# Editing a minibinder against a Lactococcus lactis HEPN domain protein

The target is the MAE-28990/MAE-18760-like HEPN domain-containing protein from Lactococcus lactis.

Target sequence: MEQFDTENYLKSKIEIHKFCNFLINIDQSVNDIVVSGFNIGKTEFSKNILKTLKSNAILMMYNLVESTLNSCFQYYYDNFESSYDEMDDNIRKLWVKYSARQTVDKKFADKAFEMLDNVLVKQKINLDFKYFELSGNADYKVVKRLLEEHSINYNPATLGKLGKYLADIKNKRNDLAHGLKSFEDTCQNMSVNDIVSYKKLVIKCMDYVIGSINKTVQSFED

Starting binder sequence: MIKISDYDLSNKEDVEKLFEALIEEQKKGNEDAVIDVIDEAYDSQGKKGVLRLYNVGADMFAAVDDDEIEDFIEDILLIIAEKLTQ

Structure prediction before any mutation:
């Protein structure tokens, strides 16, 4: 069984951490930024740019969430194989839902007959990642729904605590992406400490989701 | 001084004990010692061994309620992440 490749997630985690450290340094600076004897950032200028950089941190967090969830479920689908009689009811419903989308290409009766044959002969069934949809909507409710739909065990109190900022991150990203708010305005009411708190919980949440999915996928070999 | 040879990294309890020892070194400000242990784990067991250490630490990170200990865990996980992505 292939292990989940977390390299892209870990790179993104390091990038966000370094970016947040840069924000802290700017927020705490009382001196101009000088490189090789040239002043490249007066304190007033640095404080103004900080407003924009907080919004960039939010974009980085949302991108990490969406990319990590896509990678996790790609990994789940790549390793999932089961006959209908061995599936959890949630997975059966998911397979039927995805199979119903295929009837656009086939007569309903032919598809239904094929599905019944597959059940009766205990055909090994895969889930098609083509029908997995996440784009632009990754928040706490979506994460919870995805874990439950795929019969992935998790602690609801833990996920609720760790994922409490995901909706706000998504909404701010949407405001920025659709031009509804400027980069300076979107996070103006957030301190750098607030941004760091968001980053910490987002990272804990993604580590928790990865761990939950890894545990489930490893159980497929049992 | 932490020695990787004192721990069986295929045993979850040993990996937990190793991670707890790393937290104590980080608490003392001995980050160089933490880096050296992670380098030794990588040299002896590759990415697989270091990933086990990361996964145990991530579980601790999700469960911890103490802000100071949480910060030490986060710092160690970042050191491990840098090793895994070099």
């Amino acid at each position: 069984m292939e292990q989940f490749d977390t390299e892209n997630y870990l790179k993104s985690k390091i990038e966000i951490h370094k970016f947040c450290n840069f924000l802290i340094n700017i927020d705490q600076s009382v001196n101009d930024i000088v490189v090789s004897g040239f002043n490249i950032g007066k304190t007033e200028f640095s404080k103004n740019i900080l407003k924009t950089l907080k919004s960039n941190a939010i974009l980085m967090m949302y991108n990490l969430v969406e990319s990590t969830l896509n990678s996790c479920f790609q990994y789940y689908y790549d390793n999932f194989e089961s006959s209908y009689d061995e599936m959890d009811d949630n997975i059966r419903k998911l397979w039927v839902k995805y199979s119903a989308r295929q009837t656009v290409d086939k007569k309903f009766a032919d598809k239904a007959f094929e599905m019944l044959d597959n059940v009766l002969v205990k055909q090994k069934i895969n889930l098609d990642f083509k029908y997995f949809e996440l784009s632009g909507n990754a928040d706490y409710k979506v994460v919870k729904r995805l874990l439950e739909e795929h019969s992935i065990n998790y602690n609801p109190a833990t996920l609720g605590k760790l994922g409490k900022y995901l909706a706000d991150i998504k909404n701010k990203r949407n405001d920025l992406a659709h031009g509804l708010k400027s980069f300076e305005d979107t996070c103006q009411n957030m301190s750098v400490n607030d941004i760091v708190s968001y980053k910490k919980l987002v990272i804990k949440c993604m580590d928790y989701v990865i761990g939950s999915i890894n545990k489930t996928v490893q159980s497929f070999e049992d | 001084m932490i020695k990787i040879s004192d721990y069986d990294l295929s045993n979850k309890e040993d990996v937990e004990k190793l991670f707890e020892a790393l937290i104590e070194e980080q608490k003392k400000g001995n980050e160089d010692a933490v880096i050296d242990v992670i380098d030794e784990a990588y040299d002896s067991q590759g990415k697989k061994g270091v990933l086990r250490l990361y996964n145990v630490g991530a579980d601790m990170f999700a469960a911890v309620d103490d802000d100071e200990i949480e910060d030490f865990i986060e710092d160690i996980l970042l050191i491990i992440a840098e090793k895994l992505t070099q």

All structures here are computer models, and every effect on binding is predicted from them rather than measured.

## Glu74→Asp

Q: What does Glu74→Asp, in the binder's helix 4, do to the starting design?

A: The edit is computed to be favorable, and this candidate becomes the baseline for comparison. Glu74 forms a salt bridge with target Lys199, whereas the shorter Asp only grazes Lys199 and Lys13. Meanwhile, binder Lys47 gains a salt bridge to target Glu7, and binder Leu78 trades target Lys13 for Ile14, so the benefit may be indirect.

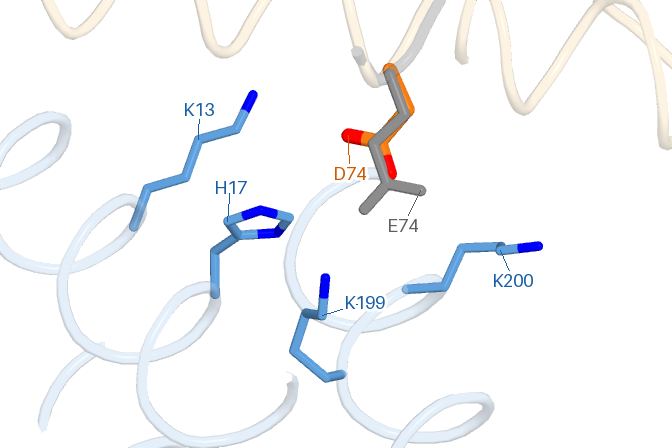
Glu74→Asp, with the old side chain gray, the new one orange, and target Lys13, His17, Lys199 and Lys200 blue. These views use one predicted model apiece and draw its polar contacts as dashes; a bond that most other predictions lack is treated as absent in the text.

## Glu70→Asp and Thr85→Val

Q: How do Glu70→Asp and Thr85→Val fare together in helix 4?

A: The pair is computed to be neutral, so the baseline stays. Asp70 preserves the salt bridges to target Lys200 and Lys204, and Val85 adds target Ile14 to its packing against Leu10 and Lys11. However, binder Lys47 and Leu51 lose target Glu7 and Gln3, respectively. Gains and losses may cancel.

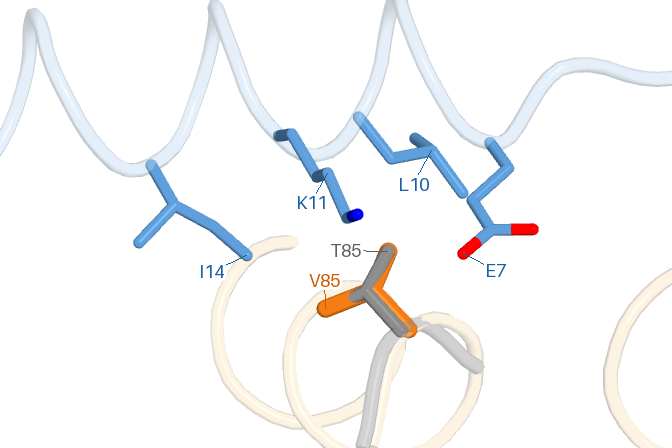
Thr85→Val beside target Glu7, Leu10, Lys11 and Ile14.

## Asp65→Met

Q: What happens when Asp65→Met removes a charge from the loop between helices 3 and 4?

A: Predicted binding hardly changes, and the edit is not kept. The salt bridge to target Lys161 gives way to a glancing contact, suggesting that this charge pair is dispensable.

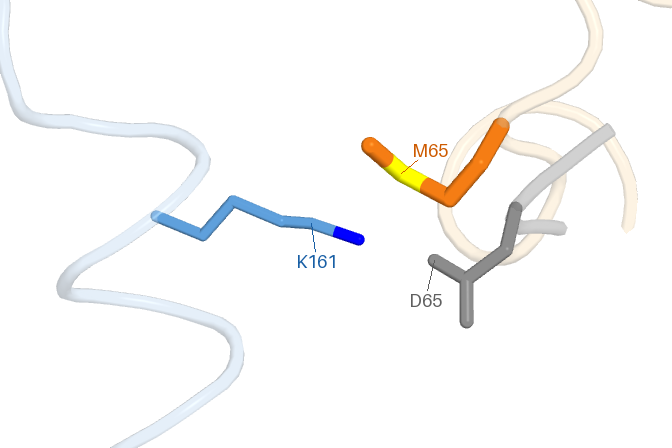
Asp65→Met beside target Lys161.

## Phe61→Lys and Glu82→Met

Q: What follows from Phe61→Lys in helix 3 with Glu82→Met in helix 4?

A: This candidate is computed to be strongly unfavorable and cannot be placed reliably on the target. In the retained baseline, Phe61 lies against target Lys204 and Glu82 against target Ile14. A lysine at 61 might repel Lys204, but the effects of the two edits cannot be separated.

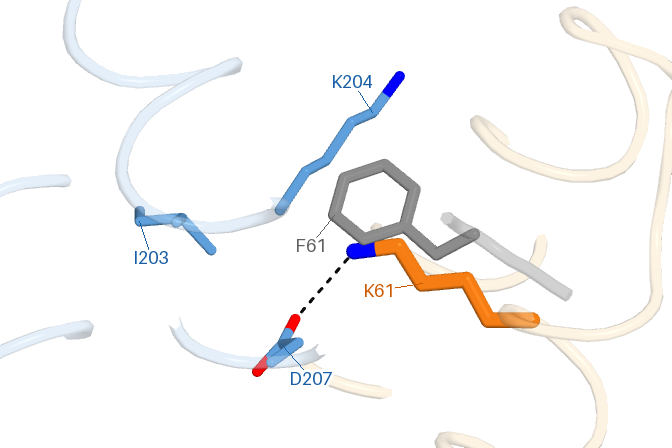
Phe61→Lys with target Ile203, Lys204 and Asp207.

## Leu84→Tyr

Q: Does Leu84→Tyr, near the end of helix 4, make a difference?

A: It is computed to be about neutral, and leucine stays. The larger tyrosine still rests on target Leu10 and also reaches Glu7. Binder Thr85 picks up target Ile14, while binder Leu51 loses target Gln3. There seems to be room for a ring here, but little reward.

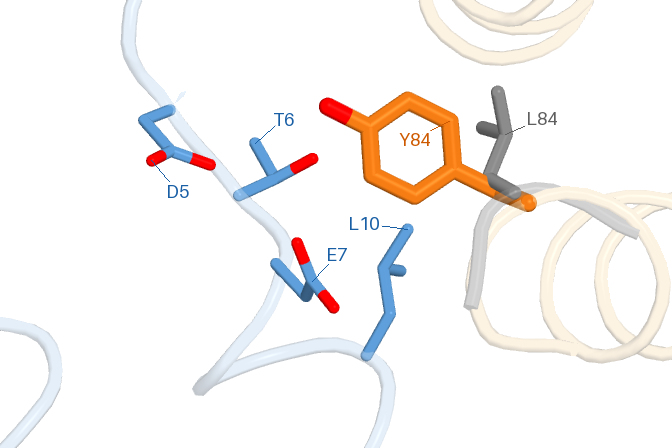
Leu84→Tyr near target Asp5, Thr6, Glu7 and Leu10.

## Arg52→Lys and Leu77→Tyr

Q: How does the binder respond to Arg52→Lys in helix 3 and Leu77→Tyr in helix 4?

A: The combination is computed to be highly unfavorable and is dropped. Position 52 loses its faint contact with target Gln3, while Tyr77 packs against target Lys13, which leucine only brushed. Some contacts form elsewhere, but salt bridges vanish between binder Lys47 and target Glu7, and between binder Asp59 and target Lys215. Fitting the ring may disturb the interface, though either edit could be responsible.

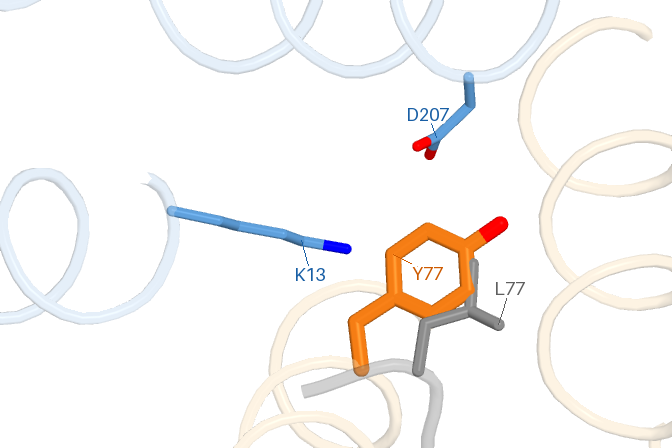
Leu77→Tyr with target Lys13 and Asp207.

## Val37→Ile and Thr85→Met

Q: What comes of enlarging two side chains, with Val37→Ile in helix 2 and Thr85→Met in helix 4?

A: Together they are computed to be very unfavorable, leaving the baseline in place. Neither residue at 37 makes lasting contact with the target. Met85 extends to target Glu7 and Ile14, but the binder shifts, and its Tyr54 and Ala58 stop packing against target Asp207. That displacement may cost more than the new contacts return.

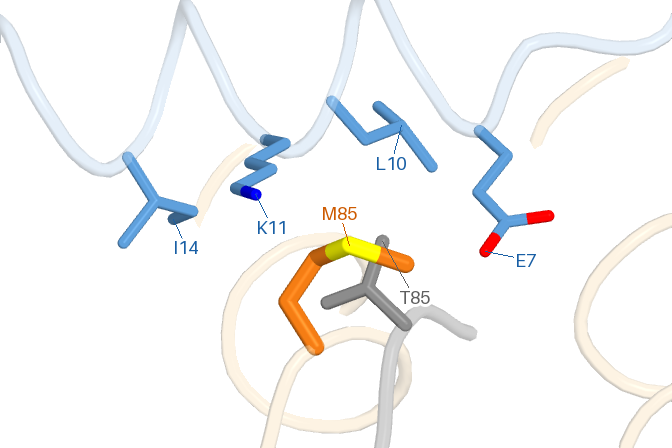
Thr85→Met among target Glu7, Leu10, Lys11 and Ile14.

## Glu70→Val and Leu78→Met

Q: What is the effect of Glu70→Val and Leu78→Met, both in helix 4?

A: The result is computed to be unfavorable by a wide margin, and neither edit is kept. Val70 still touches target Lys204 but cannot form salt bridges with it or Lys200. Met78 keeps target His17 and exchanges Ile14 for Lys13. The binder shifts, again losing the packing of Tyr54 and Ala58 on target Asp207. The missing charge is a plausible cause, though it is not tested alone.

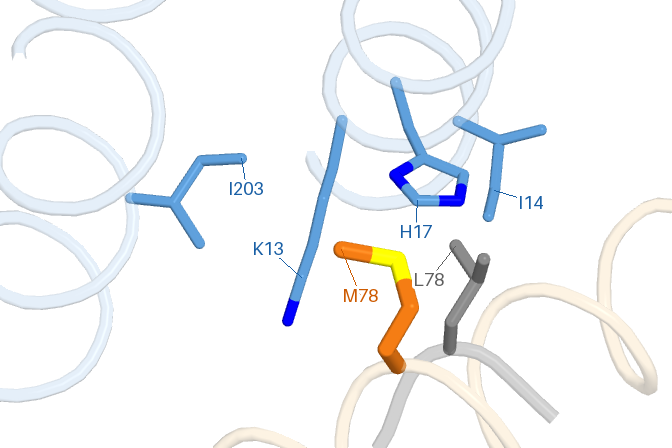
Leu78→Met with target Lys13, Ile14, His17 and Ile203.

## Lys48→Asp and Phe61→Trp

Q: How do Lys48→Asp and Phe61→Trp play out in helix 3?

A: This candidate is computed to be favorable, and both edits join Asp74 in the baseline. Trp61 keeps the packing and backbone hydrogen bond with target Lys204 and adds Ile203, while position 48 loses a marginal contact with target Gln3. The broader ring may help by covering more nonpolar surface, although the charge reversal could also contribute.

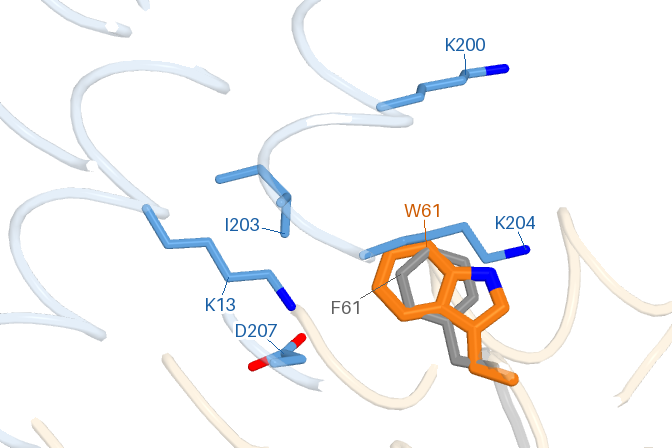
Phe61→Trp amid target Lys13, Lys200, Ile203, Lys204 and Asp207.

## Glu70→Tyr and Asp71→Asn

Q: What if Glu70→Tyr and Asp71→Asn replace neighboring acids in helix 4?

A: The change is computed to be strongly unfavorable, so the baseline stands. Salt bridges from Glu70 to target Lys204 and from Asp71 to target Lys200 disappear. Tyr70 packs against both lysines, and each new residue hydrogen bonds to Lys200, the tyrosine to its backbone. Neutral contacts appear to be a poor substitute for negative charge here.

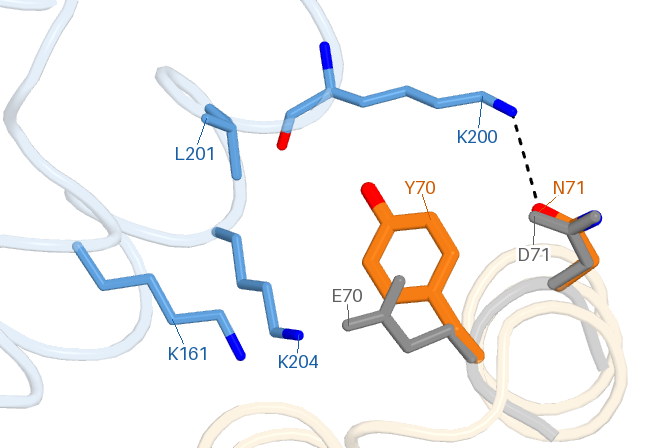
Glu70→Tyr and Asp71→Asn near target Lys161, Lys200, Leu201 and Lys204.

## Ala81→Ile

Q: How does Ala81→Ile in helix 4 affect the design?

A: It is computed to be highly unfavorable, with no dependable binding arrangement, and alanine stays. Ala81 sits against target Leu10 and Ile14. Isoleucine matches their hydrophobic chemistry, but probably cannot fit in the space a methyl group occupies.

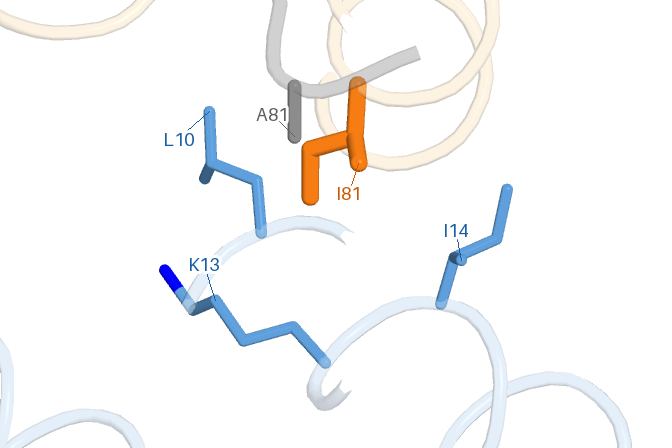
Ala81→Ile with target Leu10, Lys13 and Ile14.

## Thr85→Trp

Q: What does Thr85→Trp do at the end of helix 4?

A: Tryptophan is computed to be very unfavorable and is set aside. The baseline's Thr85 nestles against target Leu10, Lys11 and Ile14, whereas this candidate has no trustworthy placement. The ring is probably too bulky for the site.

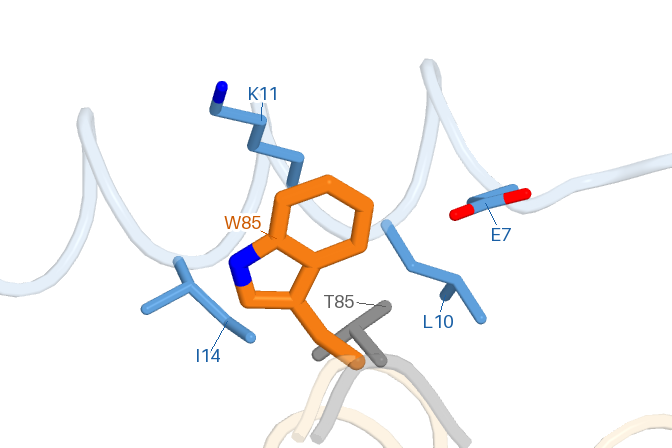
Thr85→Trp beside target Glu7, Leu10, Lys11 and Ile14.

## Trp61→Phe and Thr85→Ile

Q: Where does Trp61→Phe in helix 3 lead when paired with Thr85→Ile in helix 4?

A: The pair is computed to be unfavorable and is not adopted. Ile85 touches the same target residues as threonine. Phe61 still packs against target Lys204 but loses the backbone hydrogen bond and the contact with Ile203. This supports a role for tryptophan without isolating it.

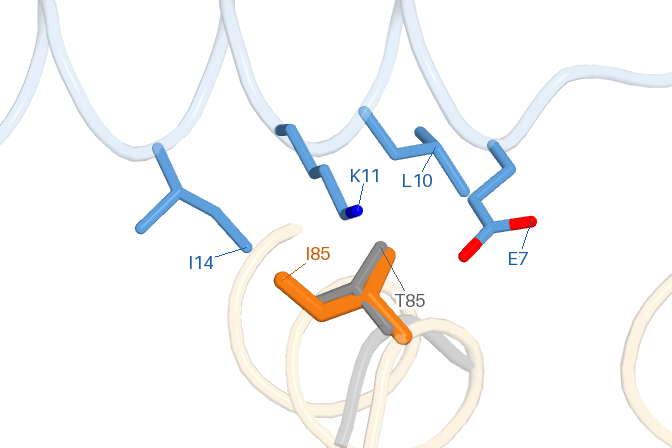
Thr85→Ile with target Glu7, Leu10, Lys11 and Ile14.

## Glu70→Asp

Q: What does Glu70→Asp in helix 4 do on its own?

A: The edit is computed to be favorable and enters the baseline. Here Glu70 pairs only with target Lys204, while Asp70 forms salt bridges with both Lys200 and Lys204. Binder Trp61 and Asp74 also gain contact with Lys200, the latter including a salt bridge, so the shorter acid may help gather the binder around that lysine. The earlier neutral candidate with Asp70 carried Val85 and lacked Asp48 and Trp61, any of which might explain the difference.

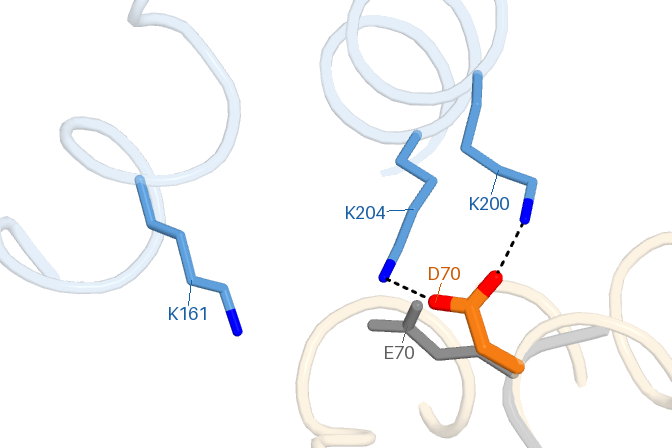
Glu70→Asp near target Lys161, Lys200 and Lys204.

## Asp67→Glu

Q: What happens when Asp67→Glu lengthens an acid early in helix 4?

A: The effect is computed to be neutral, and the baseline is unchanged. Neither side chain engages the target consistently, which probably explains the indifference.

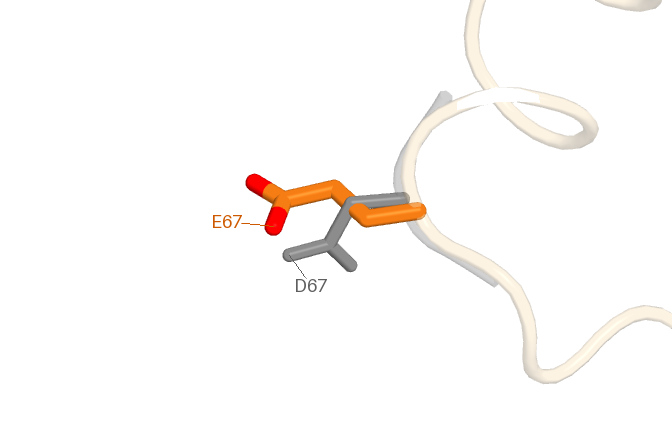
Asp67→Glu, with no target residue near enough to draw.

## What this target wants from a binder

The best design carries Lys48→Asp, Phe61→Trp, Glu70→Asp and Glu74→Asp. It is computed to be far more favorable than the start, and its interface is modelled with confidence.

Final binder sequence: MIKISDYDLSNKEDVEKLFEALIEEQKKGNEDAVIDVIDEAYDSQGKDGVLRLYNVGADMWAAVDDDEIDDFIDDILLIIAEKLTQ

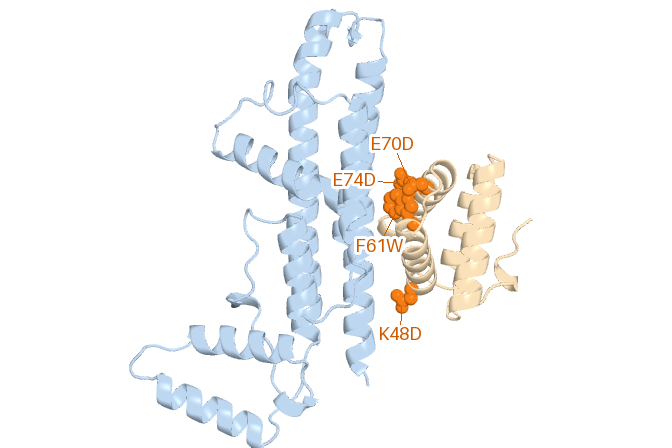
The final complex, with the target pale blue, the binder pale orange, and side chains that differ from the start as orange spheres.

The predictions favor an interface carried by binder helices 3 and 4. Acids at 70, 71 and 74, all aspartate in the best design, suit the positive patch around target Lys200 and Lys204. Position 61 appears to prefer a broad aromatic ring, with tryptophan covering those lysines and Ile203. Binder Tyr54 and Ala58 meet target Asp207, and binder Ala62 meets target Tyr208, though these positions are untested.

Along target Leu10, Lys11 and Ile14, the predictions favor compact side chains: alanine at binder position 81 and threonine at 85, where valine may also serve. Position 84 accepts leucine or tyrosine, and the charge at 65 seems optional. They disfavor added bulk at 81 and a large side chain at 85 and, on the evidence of paired edits, lysine at 61 or the loss of negative charge at 70 and 71.